# Mutating a nanobody against an Rrf2 family regulator

The target is an Rrf2 family transcriptional regulator from Acanthopleuribacteraceae, possibly just one domain of it: MLRLPKSVDYGILILLTLYEADQAETLSALQVARACGLPHQQVAKLLKLLQRRDAVESIRGPRGGYRLKADGAVLSLQQIYDMIEGPLALTECMSDEPCHCRVMENCRLQPYMVAVNQTIEHAFSGITLRQISEKKKPLPPFSDQIGMVV

The starting binder is a 123-residue nanobody: QVQLQESGGGLVQAGSSLRLACAATGSLSSIFVVGWYRQAPGKQRGMVAIINPAGGTEYADSVKGRFTISRDNAKNTVYLQMNSLKPEDTATYYCHAYARGYDGGKSTFKRYWGQGTQVTVSS

The site combines target helix residues, including R53, Q78, Q79, D82, M83 and R130, with loop residues such as D54, D71, V74, L75 and P87. Numbering runs sequentially along each chain and follows no antibody scheme. All structures and outcomes here come from computation, with nothing measured in the lab. Each design is made from, and compared with, the best one so far, which I call the template.

## CDR2 at V74, CDR3 at the D54 loop

The first mutation is N52Q in CDR2, where the binder's N52 rests on target V74 and hydrogen bonds to its backbone. Put simply, it is predicted to make the binder stick far less tightly. No reliable bound arrangement emerges. Glutamine keeps the amide but adds a carbon, so the backbone bond probably depends on asparagine's exact reach.

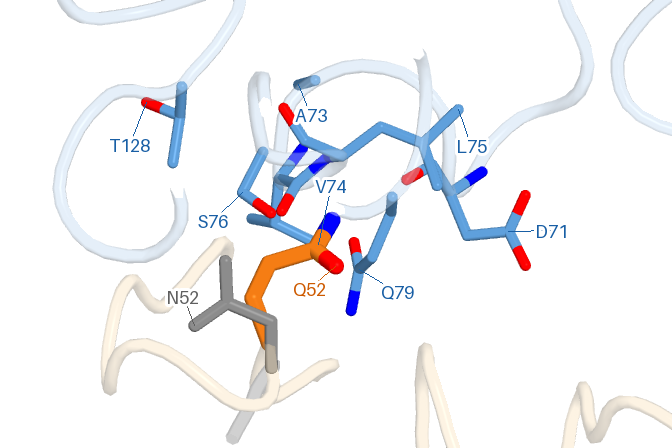
N52Q laid onto the template's pose near target V74 and L75, with the old side chain gray, the new one orange and target residues blue. Each close-up shows one of several predicted models, with close polar atoms joined by dashes; only those that persist from model to model count as bonds in the text.

Next is Y98L in CDR3. The binder's Y98 hydrogen bonds to the backbone of target R53 and lies against D54 and M83. Carrying leucine, the binder is greatly impaired in predicted binding, and its placement becomes uncertain. Leucine offers neither a flat ring nor a polar group, and either loss could matter.

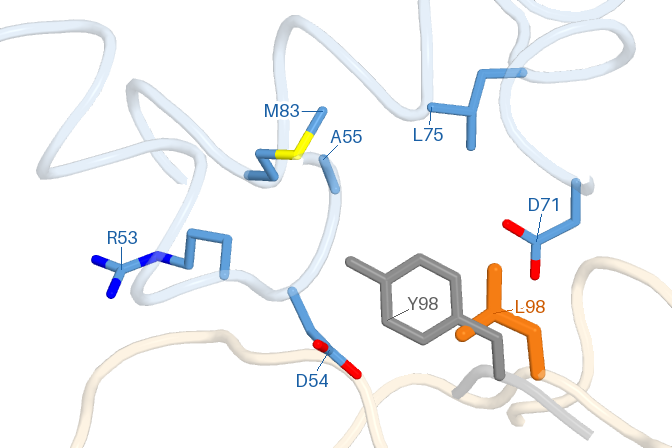
Y98L beside target R53, D54 and M83.

Y98N puts a small amide in place of that same ring and its bond to target R53. According to the prediction, the binder becomes far worse at holding the target, again without a trustworthy pose. Polarity alone seems insufficient, perhaps because asparagine is too short to fill the space.

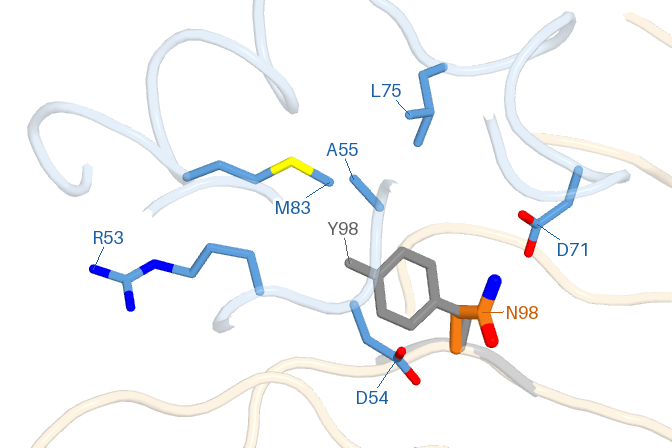
Y98N laid onto the template's pose near target R53, D54 and M83.

R111Q changes a CDR3 arginine that forms salt bridges with target D54 and D71, bonds to the D54 backbone and sits near the like-charged K69. With glutamine, the modelled binder holds the target much less firmly and has no dependable docking position. Pairing with two carboxylates apparently outweighs any repulsion from the lysine.

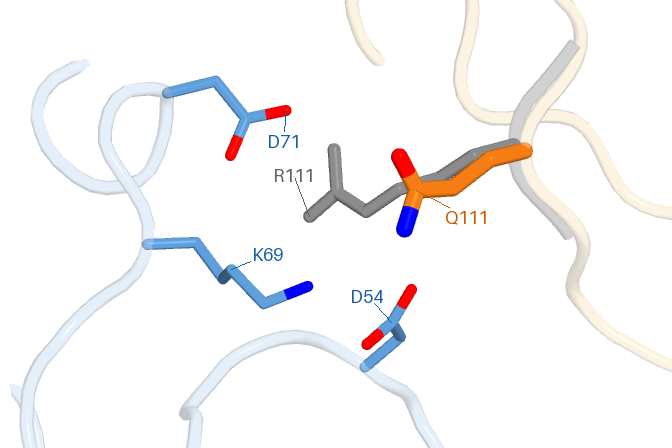
R111Q laid onto the template's pose among target D54, K69 and D71.

## CDR2 from Q79 to R130

P53N replaces a binder proline that only grazes target Q79. Predicted affinity improves greatly, and this becomes the template. N53 just brushes target Q78 and Q79, while binder R111 now packs against K69. Those contacts hardly explain so large a gain, though removing proline may let the loop settle better.

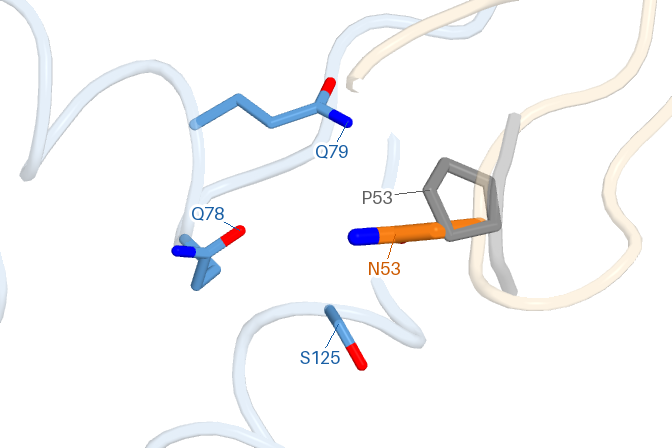
P53N near target Q78, Q79 and S125.

G56L adds a side chain where the binder's glycine scarcely reaches target V74. In short, the binder is expected to stick about as well as before, so the template stays. L56 meets target G126 and T128, while binder F32 and Y98 lose their packing on M83. The added contact seems to be worth little overall.

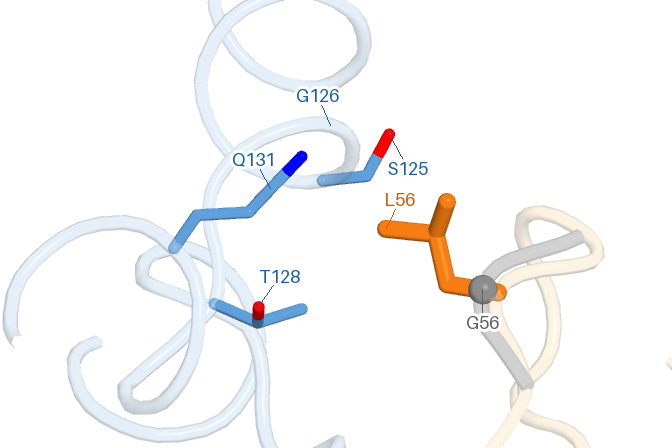
G56L beside target G126 and T128.

E58D shortens the binder acid that forms a salt bridge with target R130. Relative to the template, the binder is improved in predicted binding, and D58 is carried forward. It keeps the bridge and packs against target A73 and R130, although F32 and Y98 again let go of M83. The shorter side chain plausibly makes a snugger charge pair.

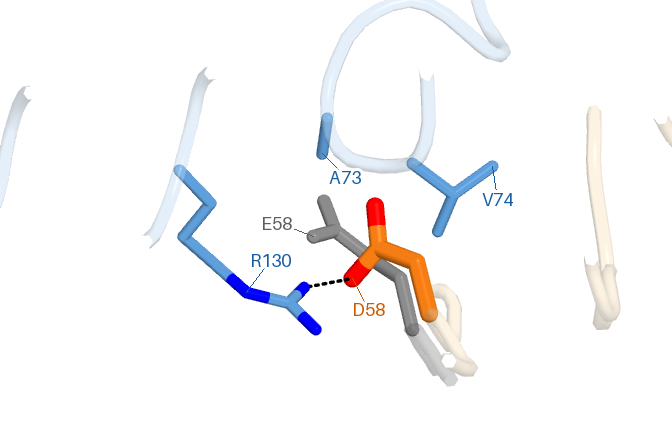
E58D with target A73, V74 and R130.

## CDR1 on the Q79 helix, with changes in CDR3

F32W/R111L changes two binder residues: F32 lies against target Q79 and D82, while R111 pairs with D71 and contacts D54 and K69. The prediction makes this binder much worse at holding the target, with no convincing bound pose. Given R111Q, losing the arginine could be enough, so this says little about tryptophan at 32.

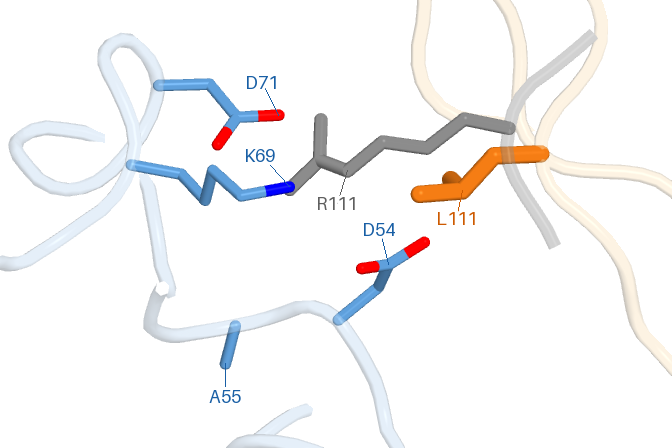
R111L, one of the two mutations, laid onto the template's pose near target D54, K69 and D71.

F32I/Y102V removes the same ring from target Q79 and D82, along with a CDR3 tyrosine that only skims target D96. With this pair, the binder's computed grip is far weaker. I32 packs on Q79 and bonds to it through its backbone but misses D82, and V102 makes no lasting contact. Elsewhere, binder D58 leaves A73, and Y98 regains M83 but loses a bond to the A55 backbone. Either missing ring could be responsible.

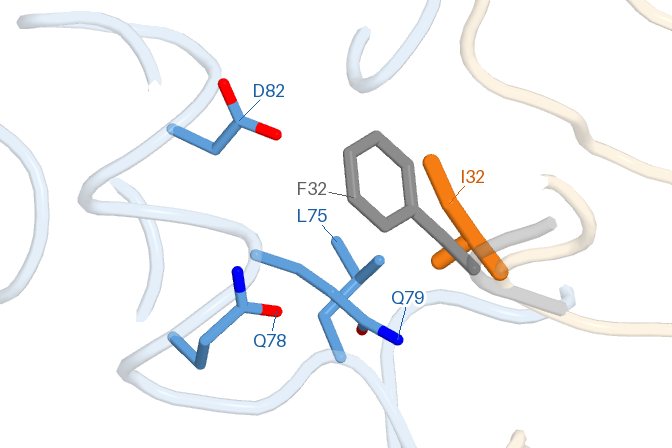
F32I, one of the two mutations, against target Q79 and D82.

## CDR1 and CDR2 around V74

V33I adds one carbon to a binder valine that sits on target D71 and V74. Affinity is predicted to rise, and the template now includes I33. The isoleucine keeps both contacts and also reaches target L75, probably filling a little spare room on this hydrophobic patch.

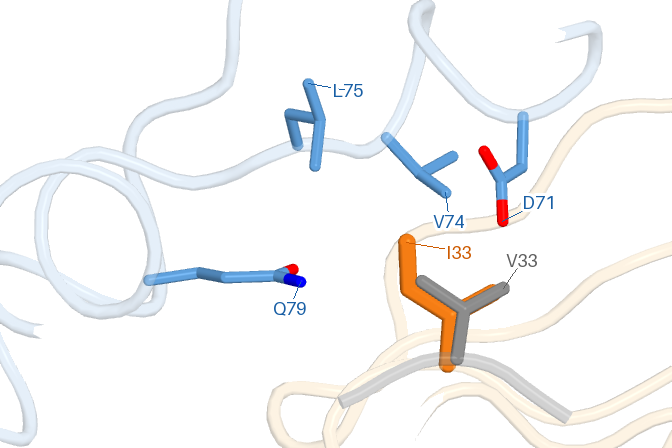
V33I against target D71, V74 and L75.

G56V returns to the binder glycine at the fringe of target V74. Simply put, the modelled binder sticks about as tightly as the template, and glycine stays. V56 rests against target T128. Together with G56L, this suggests a position that has room for a hydrophobic side chain but does not reward one.

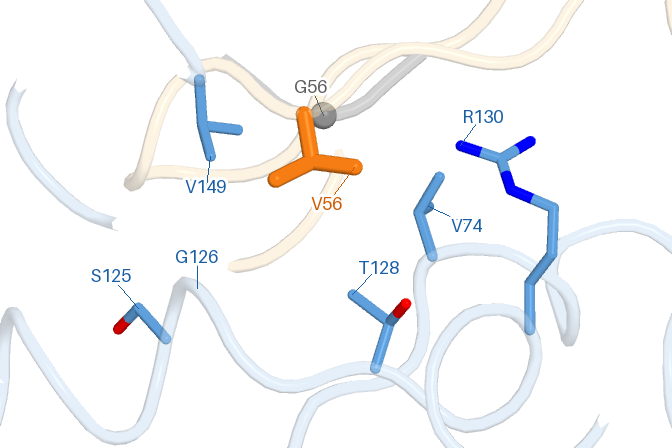
G56V near target V74 and T128.

## CDR3 at the acidic residues, with changes in CDR2

R111G removes the binder side chain that bridges target D54 and D71 and lies along K69. Carrying glycine, the binder is severely impaired in computed binding and cannot be placed with confidence. This agrees with the glutamine result and supports the idea that a long, positive side chain anchors CDR3 here.

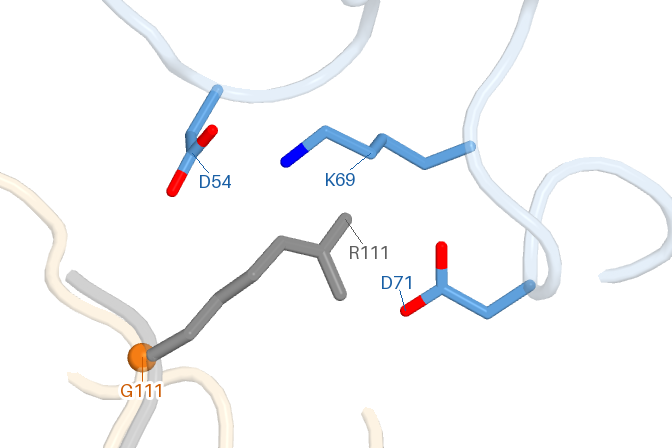
R111G laid onto the template's pose among target D54, K69 and D71.

In N53L/R100W, the binder gives up N53, which in the current template hydrogen bonds to target Q78, and R100, which forms a salt bridge with D82 and packs on D82 and P87. According to the prediction, it holds the target far worse. L53 and W100 make only glancing contact with Q78 and D82 respectively, and binder F32 also slips off D82. Trading two polar interactions for poorly seated hydrophobic groups is the likely cost, but I cannot divide it between the mutations.

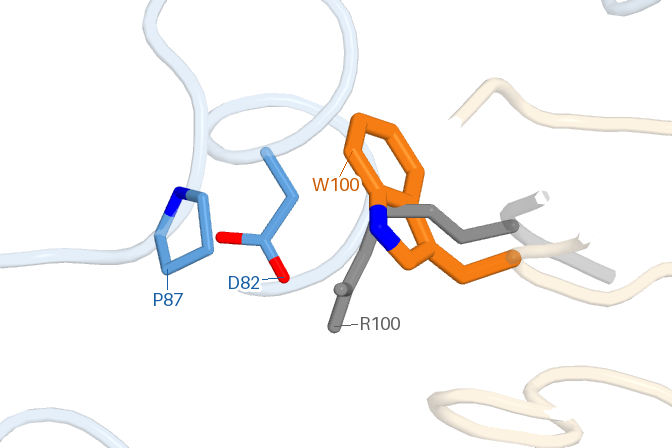
R100W, one of the two mutations, near target D82 and P87.

T57L/Y98H changes binder T57, whose backbone bonds to target R130, and Y98, which now bonds to the backbone of R53, D54 and A55 and packs on D54 and Q79. With both mutations, the binder is expected to hold about as firmly, and the template is unchanged. L57 keeps the backbone bond, which needs no particular side chain. H98 keeps the R53 bond, lies against D54 and A55, and hydrogen bonds to Q79, while binder I33, R100 and R111 pick up contacts with Q79, D82 and D54 respectively. Unlike leucine or asparagine, histidine is both aromatic and polar, which may be why it is tolerated, although T57L could be masking a cost.

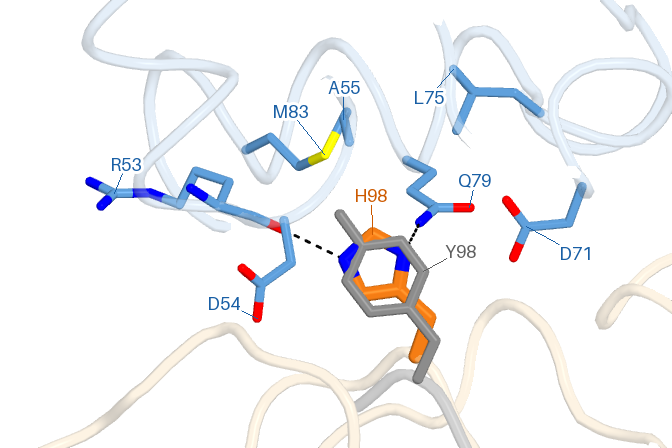
Y98H, one of the two mutations, among target R53, D54, A55 and Q79.

## CDR1 and CDR3 near D82 and P87

F32Y/S107L adds a hydroxyl to the binder ring lying on target Q79 and D82, and enlarges a CDR3 serine that has no consistent target contact. Predicted affinity improves, and both mutations are kept. Y32 preserves the packing and hydrogen bonds to D82, L107 settles against P87, and binder Y102 gains a hydrogen bond to D96. A hydroxyl suits a carboxylate and leucine suits a proline ring, but neither mutation is tested alone, so the credit goes to the pair.

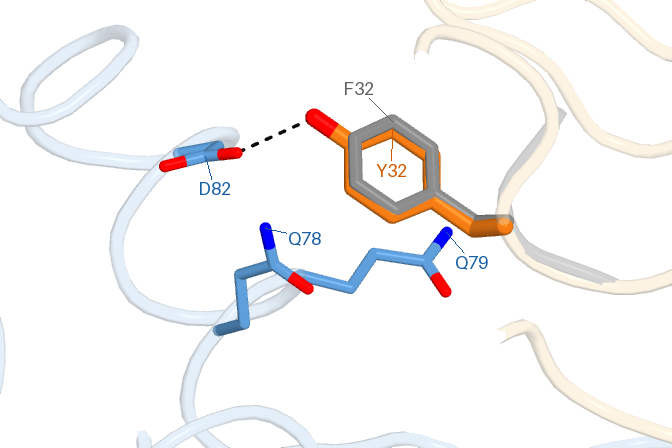
F32Y, one of the two mutations, beside target Q78, Q79 and D82.

## What this target wants

The best design overall is F32Y/V33I/P53N/E58D/S107L, which has a confidently modelled interface and is predicted to bind far better than the starting nanobody: QVQLQESGGGLVQAGSSLRLACAATGSLSSIYIVGWYRQAPGKQRGMVAIINNAGGTDYADSVKGRFTISRDNAKNTVYLQMNSLKPEDTATYYCHAYARGYDGGKLTFKRYWGQGTQVTVSS

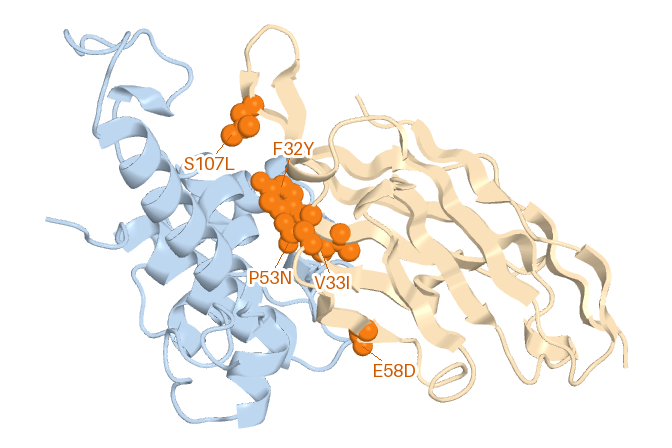
The whole final complex, with the target pale blue, the binder pale orange and side chains that differ from the start as orange spheres.

The predictions favor keeping three binder anchors: R111 between target D54 and D71, N52 on the V74 backbone, and a polar aromatic residue at 98 against the R53 to A55 backbone. Tyrosine serves at 98, and histidine appears to be an option.

Around those anchors, they favor isoleucine at binder 33 for target V74 and L75, aspartate at 58 for R130, and asparagine over proline at 53, near Q78. Binder Y32 on target D82 and L107 on P87 are favored as a pair. Hydrophobic bulk at 56 brings no clear predicted benefit.

The models argue against neutralizing R111, lengthening N52, or putting leucine or asparagine at 98. They also disfavor F32I/Y102V and N53L/R100W, though only as combinations. Overall, the predicted preference is for well-placed charges and hydrogen bonds, with modest hydrophobic additions where a nonpolar target surface is already within reach.